The site on this acyl carrier protein from Bacteroidia posed a mixed chemical problem. Its last helix placed adjacent glutamates close to a tyrosine, a glycine and a leucine, so a binder had to accommodate negative charge and nonpolar surface within a few turns. The starting binder was a 119-residue nanobody. All structures and binding effects described here were predicted by a model, and none was measured in a laboratory.

Target sequence: MITLNEFVAKFASEFDETPVEKFTPSTVYKELDEWGSLTALSIISMIDEEFDKFLTGADLRSVSTIEELYGLIQTK

Starting nanobody: QVQLVESGGGLVQAGGSLRLSCGASGTVSNILSMGWYRQASGKQRELVASIYDDGDIYYADSVKGRFTISRDNAKNTVYLQMNSLKPEDTAVYYCKAMQARGGGLLIYWGQGTQVTVSS

The predicted pose of the binder on its target:
Amino acid sequence: MITLNEFVAKFASEFDETPVEKFTPSTVYKELDEWGSLTALSIISMIDEEFDKFLTGADLRSVSTIEELYGLIQTK
Amino acid sequence: QVQLVESGGGLVQAGGSLRLSCGASGTVSNILSMGWYRQASGKQRELVASIYDDGDIYYADSVKGRFTISRDNAKNTVYLQMNSLKPEDTAVYYCKAMQARGGGLLIYWGQGTQVTVSS
């Protein structure tokens, strides 16, 4: 399983316009200007590819930070 | 259902050391991770270090080489050894635990303990 640092980097790679320095484990991703339904679908797809786990929009809304999302993935 | 109690904060001179402890009590099964966040005045809360149940450890770049996180699984206690402290380490330090429950995640925070590093 990839590390938290590696997950933050992969999360950031799904964004086209957000500078990489905005992404830390503490980032509240729903507050990013670029966050929306398209980026949410990209994140769900990335998680399926990297972890073989299916998350929903409700799952993404249930946590706030990238680190919490990393933890949530491990519960699936 | 999980309560976190921090201890070990205080005032210390630059270059000094402190050790923080955070004990978890209550329904403590299936805790995925325990870790430390900090929040300096006027700043956002940042993850400092975390330790996962598989032994994986995260450190923020600003503390690597100076801070060491460890966990006593028998006591459900996490420790943060903070060495070579700098004034920029001044913050309230919060313990956080993440617990797996029914395909979801429960998040718990401690009350915070103040760390002040004087120059």

Residues were numbered sequentially along each chain, without an antibody numbering scheme. In the starting model, the binder's Lys96 formed salt bridges with the target's Glu67 and Glu68, while framework residues Tyr37 and Leu47 also met Glu67. Each variant was built on, and compared with, the running best, which was initially the starting design.

## Variant 1

Carrying Gly104→Gln and Leu105→His in CDR3, the binder was predicted to be greatly impaired relative to the running best. Gly104 had only grazed the target, whereas Leu105 had packed against its Glu68, Gly71 and Leu72. No reliable complex emerged. A polar ring may have suited that patch poorly, although the two mutations could not be separated.

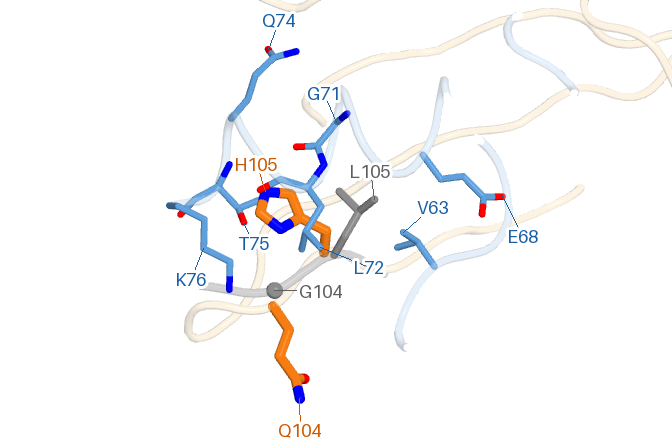
Gly104→Gln and Leu105→His overlaid on the earlier pose near Glu68, Gly71 and Leu72, with old side chains gray, new ones orange and target residues blue. Each close-up shows one of several predicted models, with close polar atoms joined by dashes; some don't hold up in repeat predictions, and the text doesn't count them.

## Variant 2

Following Met98→Leu and Gly104→Ser in CDR3, the target was predicted to be bound better than by the running best. Met98 had packed against the target's Glu67 and Glu68, but leucine merely brushed Glu67 and Gly71. Serine, like glycine, scarcely reached the target's Leu72 and Thr75. These contacts did not explain the gain. Both mutations were carried forward.

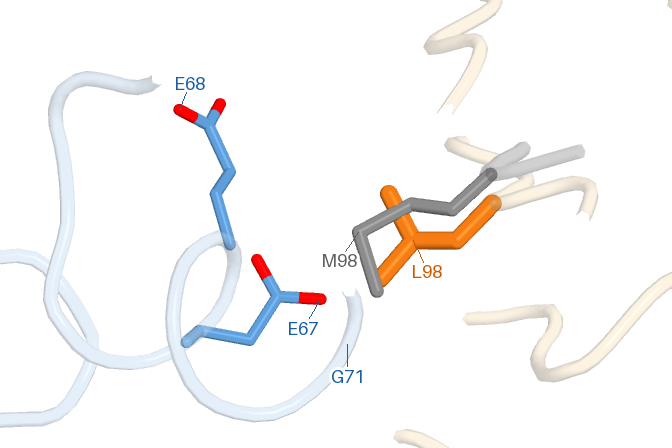
Met98→Leu beside the target's Glu67, Glu68 and Gly71.

## Variant 3

Per the model, Tyr58→Leu in CDR2 with Gly103→Ser in CDR3 probably lowered affinity sharply. Leucine still lay against the target's Leu4, Asn5 and Pro25, and serine kept the backbone hydrogen bonds to Thr75 and Lys76. Elsewhere, the binder's Tyr52 gained contacts with Leu4 and Glu67, while Tyr37 and Ala100 lost packing on Glu67 and Thr75, respectively. This reshuffling offered no clear cause.

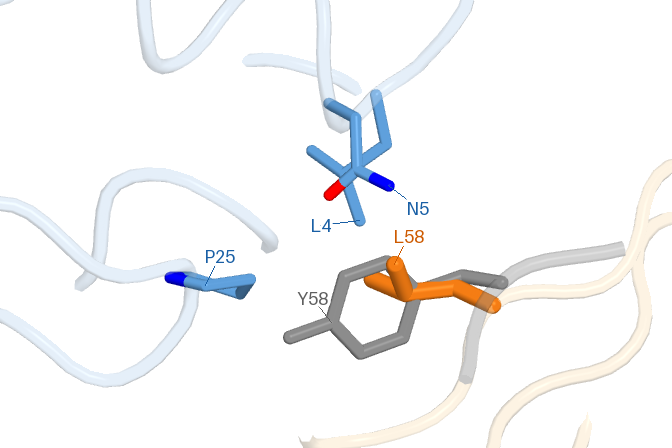
Tyr58→Leu beside the target's Leu4, Asn5 and Pro25.

## Variant 4

With Tyr58→Gln, Ala100→Ser and Leu105→Asp, the binder was expected to bind far more weakly than the running best, and its placement was uncertain. All three mutations made packing residues more polar, including Ala100 in CDR3, which had rested on the target's Thr75. The aspartate would also have brought negative charge close to the target's Glu68.

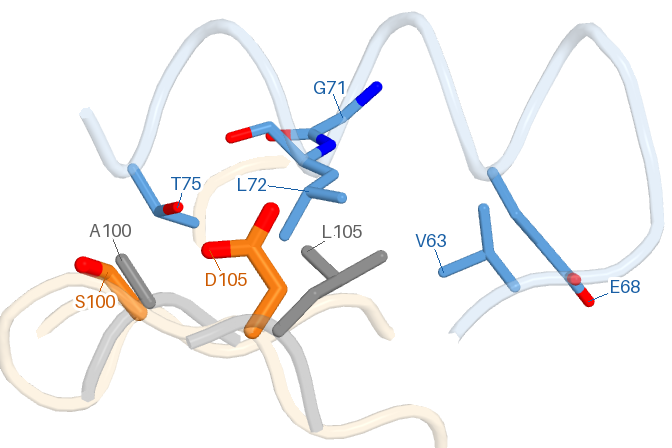
Leu105→Asp and Ala100→Ser overlaid on the earlier pose near the target's Glu68, Leu72 and Thr75.

## Variant 5

After Leu32→Tyr in CDR1 and Ile107→Leu in CDR3, modelled binding was much worse than for the running best. Tyrosine extended the contact at position 32 from the target's Gly71 to Tyr70 and Gln74, and Leu107 stayed on Glu68. However, the binder's Tyr52 traded Tyr70 for Leu4 and Glu67, Tyr37 lost its packing on Glu67, and Leu47's backbone hydrogen bond to Ser26 gave way to packing. The larger ring may have crowded out Tyr52.

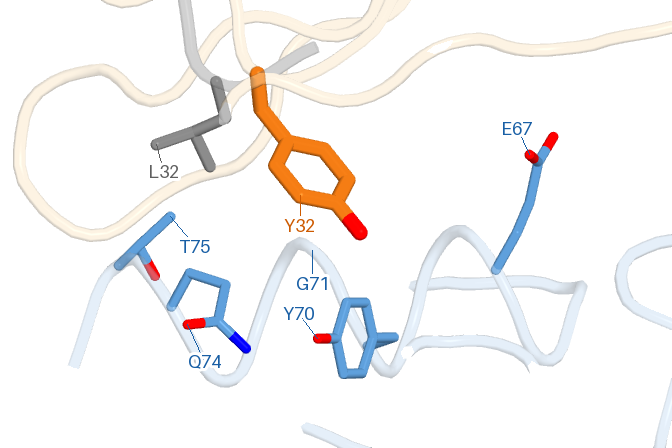
Leu32→Tyr beside the target's Tyr70, Gly71 and Gln74.

## Variant 6

The model indicated that Ser33→Val, Tyr58→Ile and Leu105→Gly together probably reduced affinity severely, and it gave no dependable pose. Ser33 in CDR1 had lain at the fringe of the target's Glu67. Glycine removed the side chain that had covered Gly71 and Leu72, and isoleucine removed the ring beside Pro25. Either loss could have contributed.

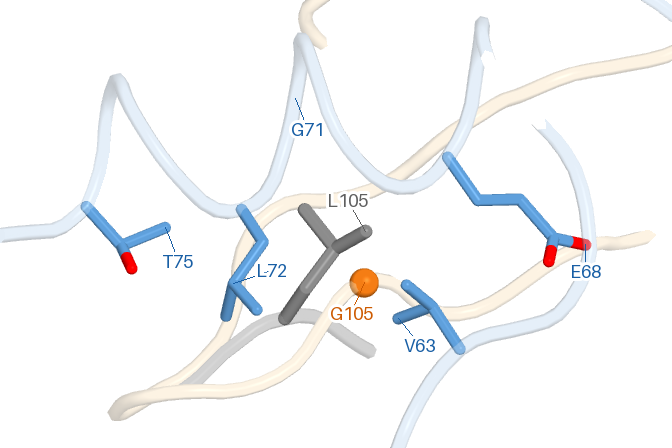
Leu105→Gly near the target's Glu68, Gly71 and Leu72.

## Variant 7

Carrying Leu32→Gly, Tyr58→Asp and Leu98→Phe, the binder was computed to be heavily impaired, with no credible docking position. The mutations deleted the side chain on the target's Gly71, set a charge against Leu4 and Pro25, and added bulk near Glu67. Their individual effects remained unresolved.

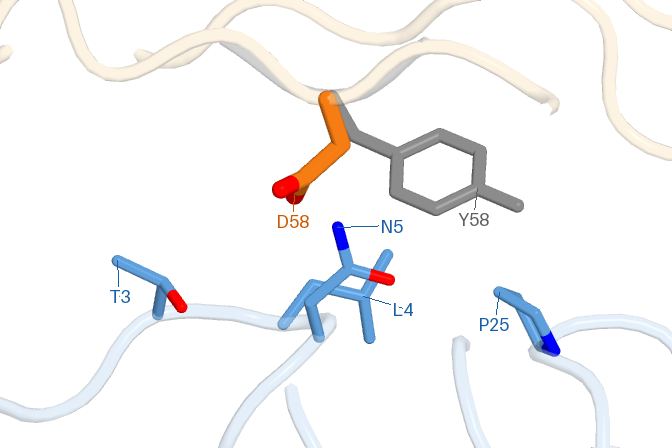
Tyr58→Asp overlaid on the earlier pose near the target's Leu4, Asn5 and Pro25.

## Variant 8

Following Tyr52→Gly alone in CDR2, the target was expected to be bound far less well than by the running best. The binder's tyrosine had packed against the target's Tyr70, and without it the model could not settle on a complex. This suggested that the aromatic contact was an anchor, although glycine might also have loosened the loop.

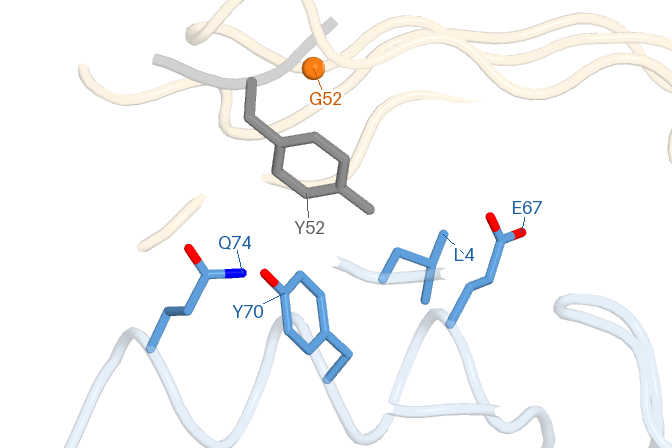
Tyr52→Gly near the target's Glu67, Tyr70 and Gln74.

## Variant 9

According to the model, Tyr52→Leu, Leu98→Arg and Leu105→Ile probably caused a large drop in affinity. The binding geometry was unresolved. Arginine near the target's Glu67 might have supplied a favorable charge, but the variant also lost the ring on Tyr70 and changed the branching of the side chain on Leu72. Retaining nonpolar character at binder positions 52 and 105 was not enough in this combination.

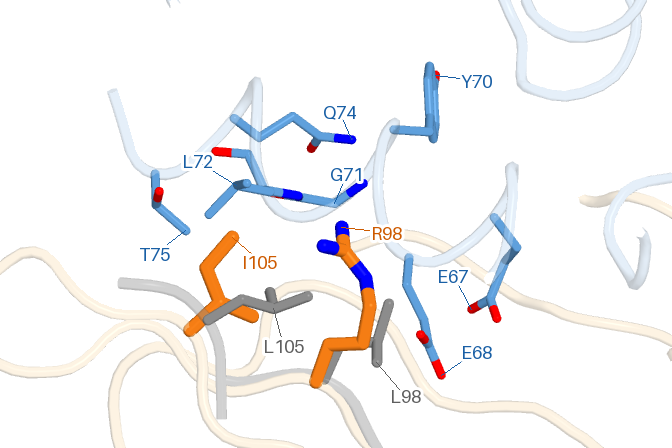
Leu105→Ile and Leu98→Arg overlaid on the earlier pose near the target's Glu67, Glu68, Gly71 and Leu72.

## Variant 10

With Ala100→Thr, Leu105→Tyr and Ile107→Arg, all in CDR3, predicted binding fell far below that of the running best. The original residues had packed along the target's helix from Glu68 to Thr75, and each replacement was larger. No trustworthy pose resulted, possibly because the loop no longer fitted against that surface.

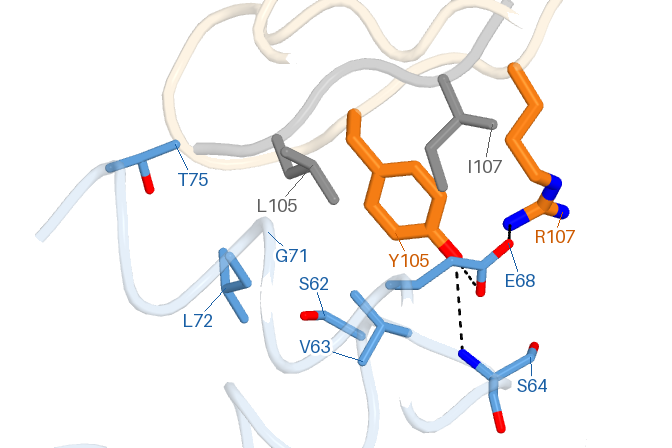
Leu105→Tyr and Ile107→Arg near the target's Glu68, Gly71 and Leu72.

## Variant 11

After Ser33→Arg and Tyr58→Ser, the target was predicted to be bound much more weakly, and no convincing complex formed in the model. Arginine offered a charge complementary to the target's Glu67, but may have lacked room where a small serine had sat. Meanwhile, Ser58 could have covered little of the surface around Leu4 and Pro25.

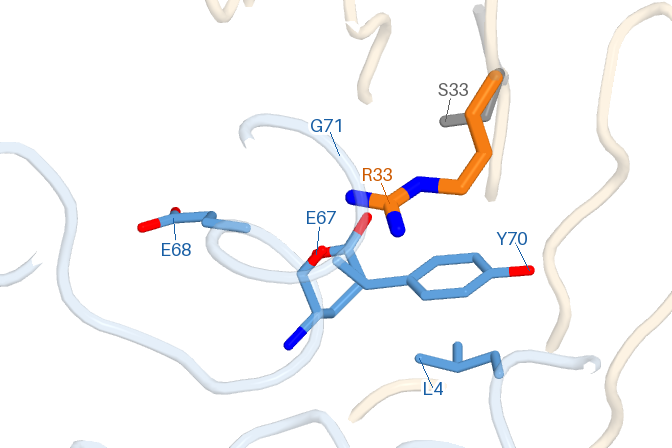
Ser33→Arg overlaid on the earlier pose near the target's Glu67, Glu68 and Tyr70.

## Variant 12

Per the model, Leu105→Asp on its own probably lowered affinity drastically, leaving the binder without a reliable pose. Leucine had packed against the target's Glu68, Gly71, Leu72 and Thr75. Aspartate presumably gave up that nonpolar contact while repelling Glu68. This mutation could therefore have sufficed for the predicted loss in variant 4.

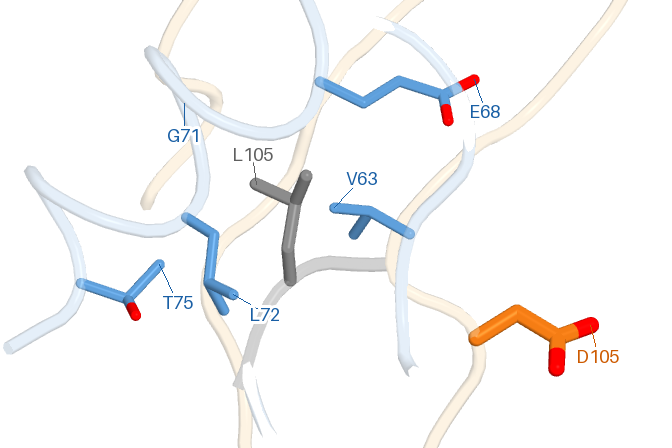
Leu105→Asp overlaid on the earlier pose near the target's Glu68, Gly71, Leu72 and Thr75.

## Variant 13

Carrying Tyr58→Arg, Leu98→Val and Gly103→Arg, the binder was modelled as severely impaired and could not be placed with confidence. Valine shortened a residue that had made little contact. One arginine replaced the ring on the target's Leu4 and Pro25, and the other may have disturbed the backbone hydrogen bonds to Thr75 and Lys76.

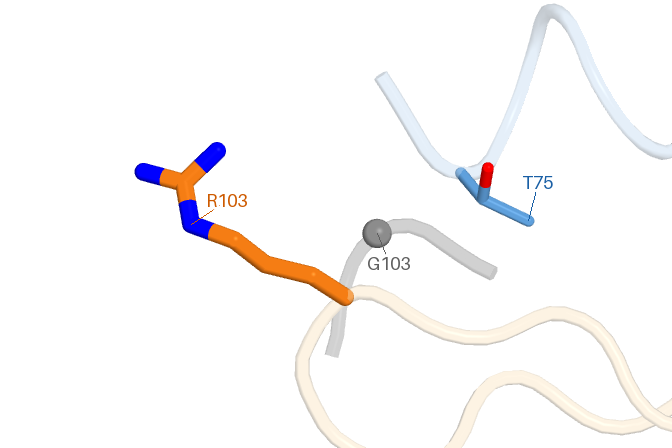
Gly103→Arg overlaid on the earlier pose near the target's Thr75.

## Variant 14

Following Asp56→Leu in CDR2, the target was expected to be bound better than by the running best. Aspartate had only skimmed the target's Thr3, whereas leucine packed against both Met1 and Thr3. The gain plausibly came from new nonpolar contact at the target's N-terminus, perhaps helped by removing a negative charge facing an acidic protein. The mutation was carried forward.

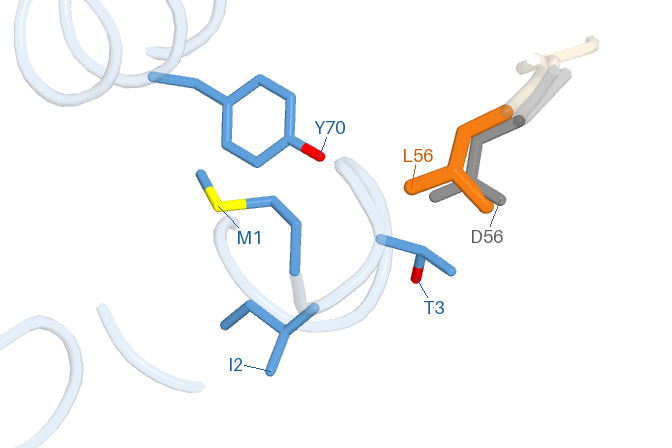
Asp56→Leu beside the target's Met1 and Thr3.

## Variant 15

By the model's estimate, Leu32→Ile, Tyr52→Trp and Gly103→Ser together probably boosted affinity. Tryptophan kept the contact with the target's Tyr70 and spread onto Glu67, Gly71 and Gln74. Ile32 packed on Gly71, which leucine had by then only grazed, and Ser103 added packing on Lys76 while keeping its backbone hydrogen bonds. The binder's Ala100 and Leu105 lost their packing on Thr75.

The broader ring was a plausible contributor, but no mutation was isolated. Gly103→Ser had also appeared in variant 3, casting some suspicion on Tyr58→Leu there. All three mutations were carried forward.

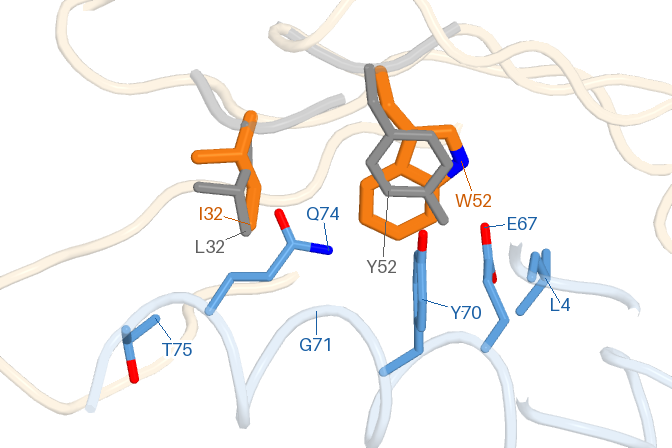
Tyr52→Trp and Leu32→Ile beside the target's Glu67, Tyr70, Gly71 and Gln74.

## Variant 16

With Ser33→Thr and Trp52→Lys, the binder was predicted to be far weaker than the running best and had no well-defined pose. Lysine could in principle have paired with the target's Glu67, but its narrow chain probably could not replace a flat ring across Tyr70, Gly71 and Gln74. The added methyl group at position 33 may also have mattered.

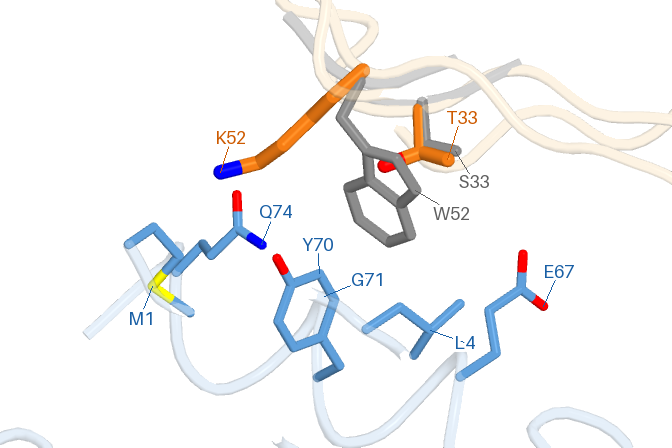
Trp52→Lys and Ser33→Thr overlaid on the earlier pose near the target's Glu67, Tyr70 and Gln74.

## Variant 17

After Ser33→Lys, Ser103→Glu and Leu105→Phe, computed binding was much worse, and the complex was again uncertain. The new charges were opposite to those of the target's nearby Glu67 and Lys76, yet any attraction was evidently insufficient. All three side chains grew, and phenylalanine may have been too bulky for the patch at Gly71 and Leu72.

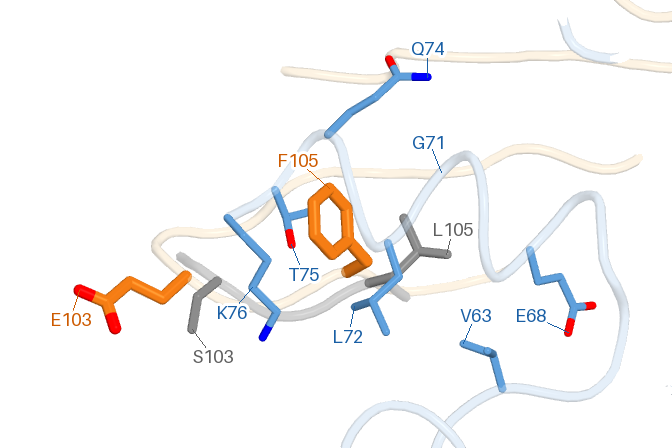
Leu105→Phe and Ser103→Glu overlaid on the earlier pose near the target's Gly71, Leu72 and Lys76.

## Variant 18

Per the model, Ile32→Leu, Leu105→Met and Ile107→Arg probably lowered affinity, though not severely. Leu32 stayed on the target's Gly71, and methionine preserved the packing on Glu68, Gly71 and Leu72. Arg107 added a salt bridge to Glu68, against which the binder's Leu98 now also packed. The contacts did not account for the decline, and the variant was not kept.

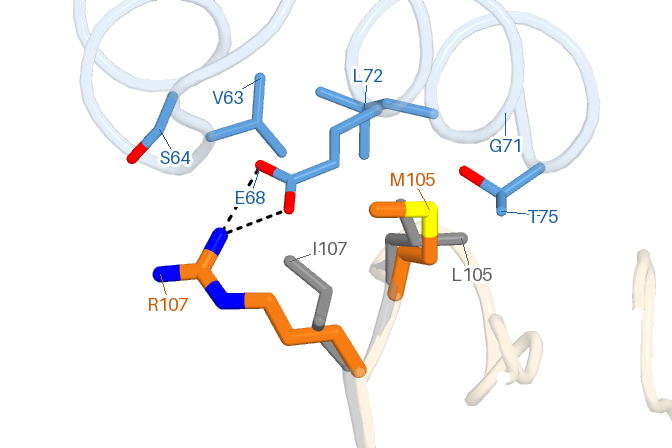
Leu105→Met and Ile107→Arg beside the target's Glu68, Gly71 and Leu72.

## Final design

Variant 15 was the best overall, with a confidently modelled interface and predicted binding far better than that of the starting design. It carried Leu32→Ile, Tyr52→Trp, Asp56→Leu, Met98→Leu, Gly103→Ser and Gly104→Ser.

Final sequence: QVQLVESGGGLVQAGGSLRLSCGASGTVSNIISMGWYRQASGKQRELVASIWDDGLIYYADSVKGRFTISRDNAKNTVYLQMNSLKPEDTAVYYCKALQARGSSLLIYWGQGTQVTVSS

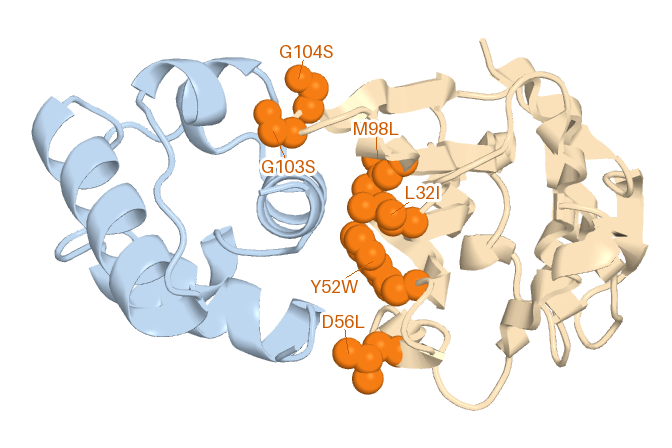
The whole final complex, with the target pale blue, the binder pale orange and side chains differing from the start shown as orange spheres.

## Requirements of the site

The predictions favored well-fitted nonpolar side chains around a charged center. At binder position 52, they favored a large aromatic ring on the target's Tyr70, with tryptophan in the best design. At 105, they favored leucine against Gly71 and Leu72, and among the replacements only the methionine variant kept a defined pose. Leucine at 56 added contact at Thr3. Every variant lacking Tyr58, beside Leu4, Asn5 and Pro25, fared far worse, although that position was never changed alone.

The best design also placed the binder's Ile32 on Gly71 and Ile107 on Glu68, with small serines at 33, 103 and 104 and backbone hydrogen bonds from 103 to Thr75 and Lys76. Lys96, Tyr37 and Leu47 held the glutamate region throughout the accepted designs, but were never varied.

The predictions argued most directly against glycine at 52 and aspartate at 105. Combined mutations also gave reason to avoid larger residues at 33 and rings at 32 or 105. No variant that added positive charge improved predicted binding, even when a new salt bridge formed.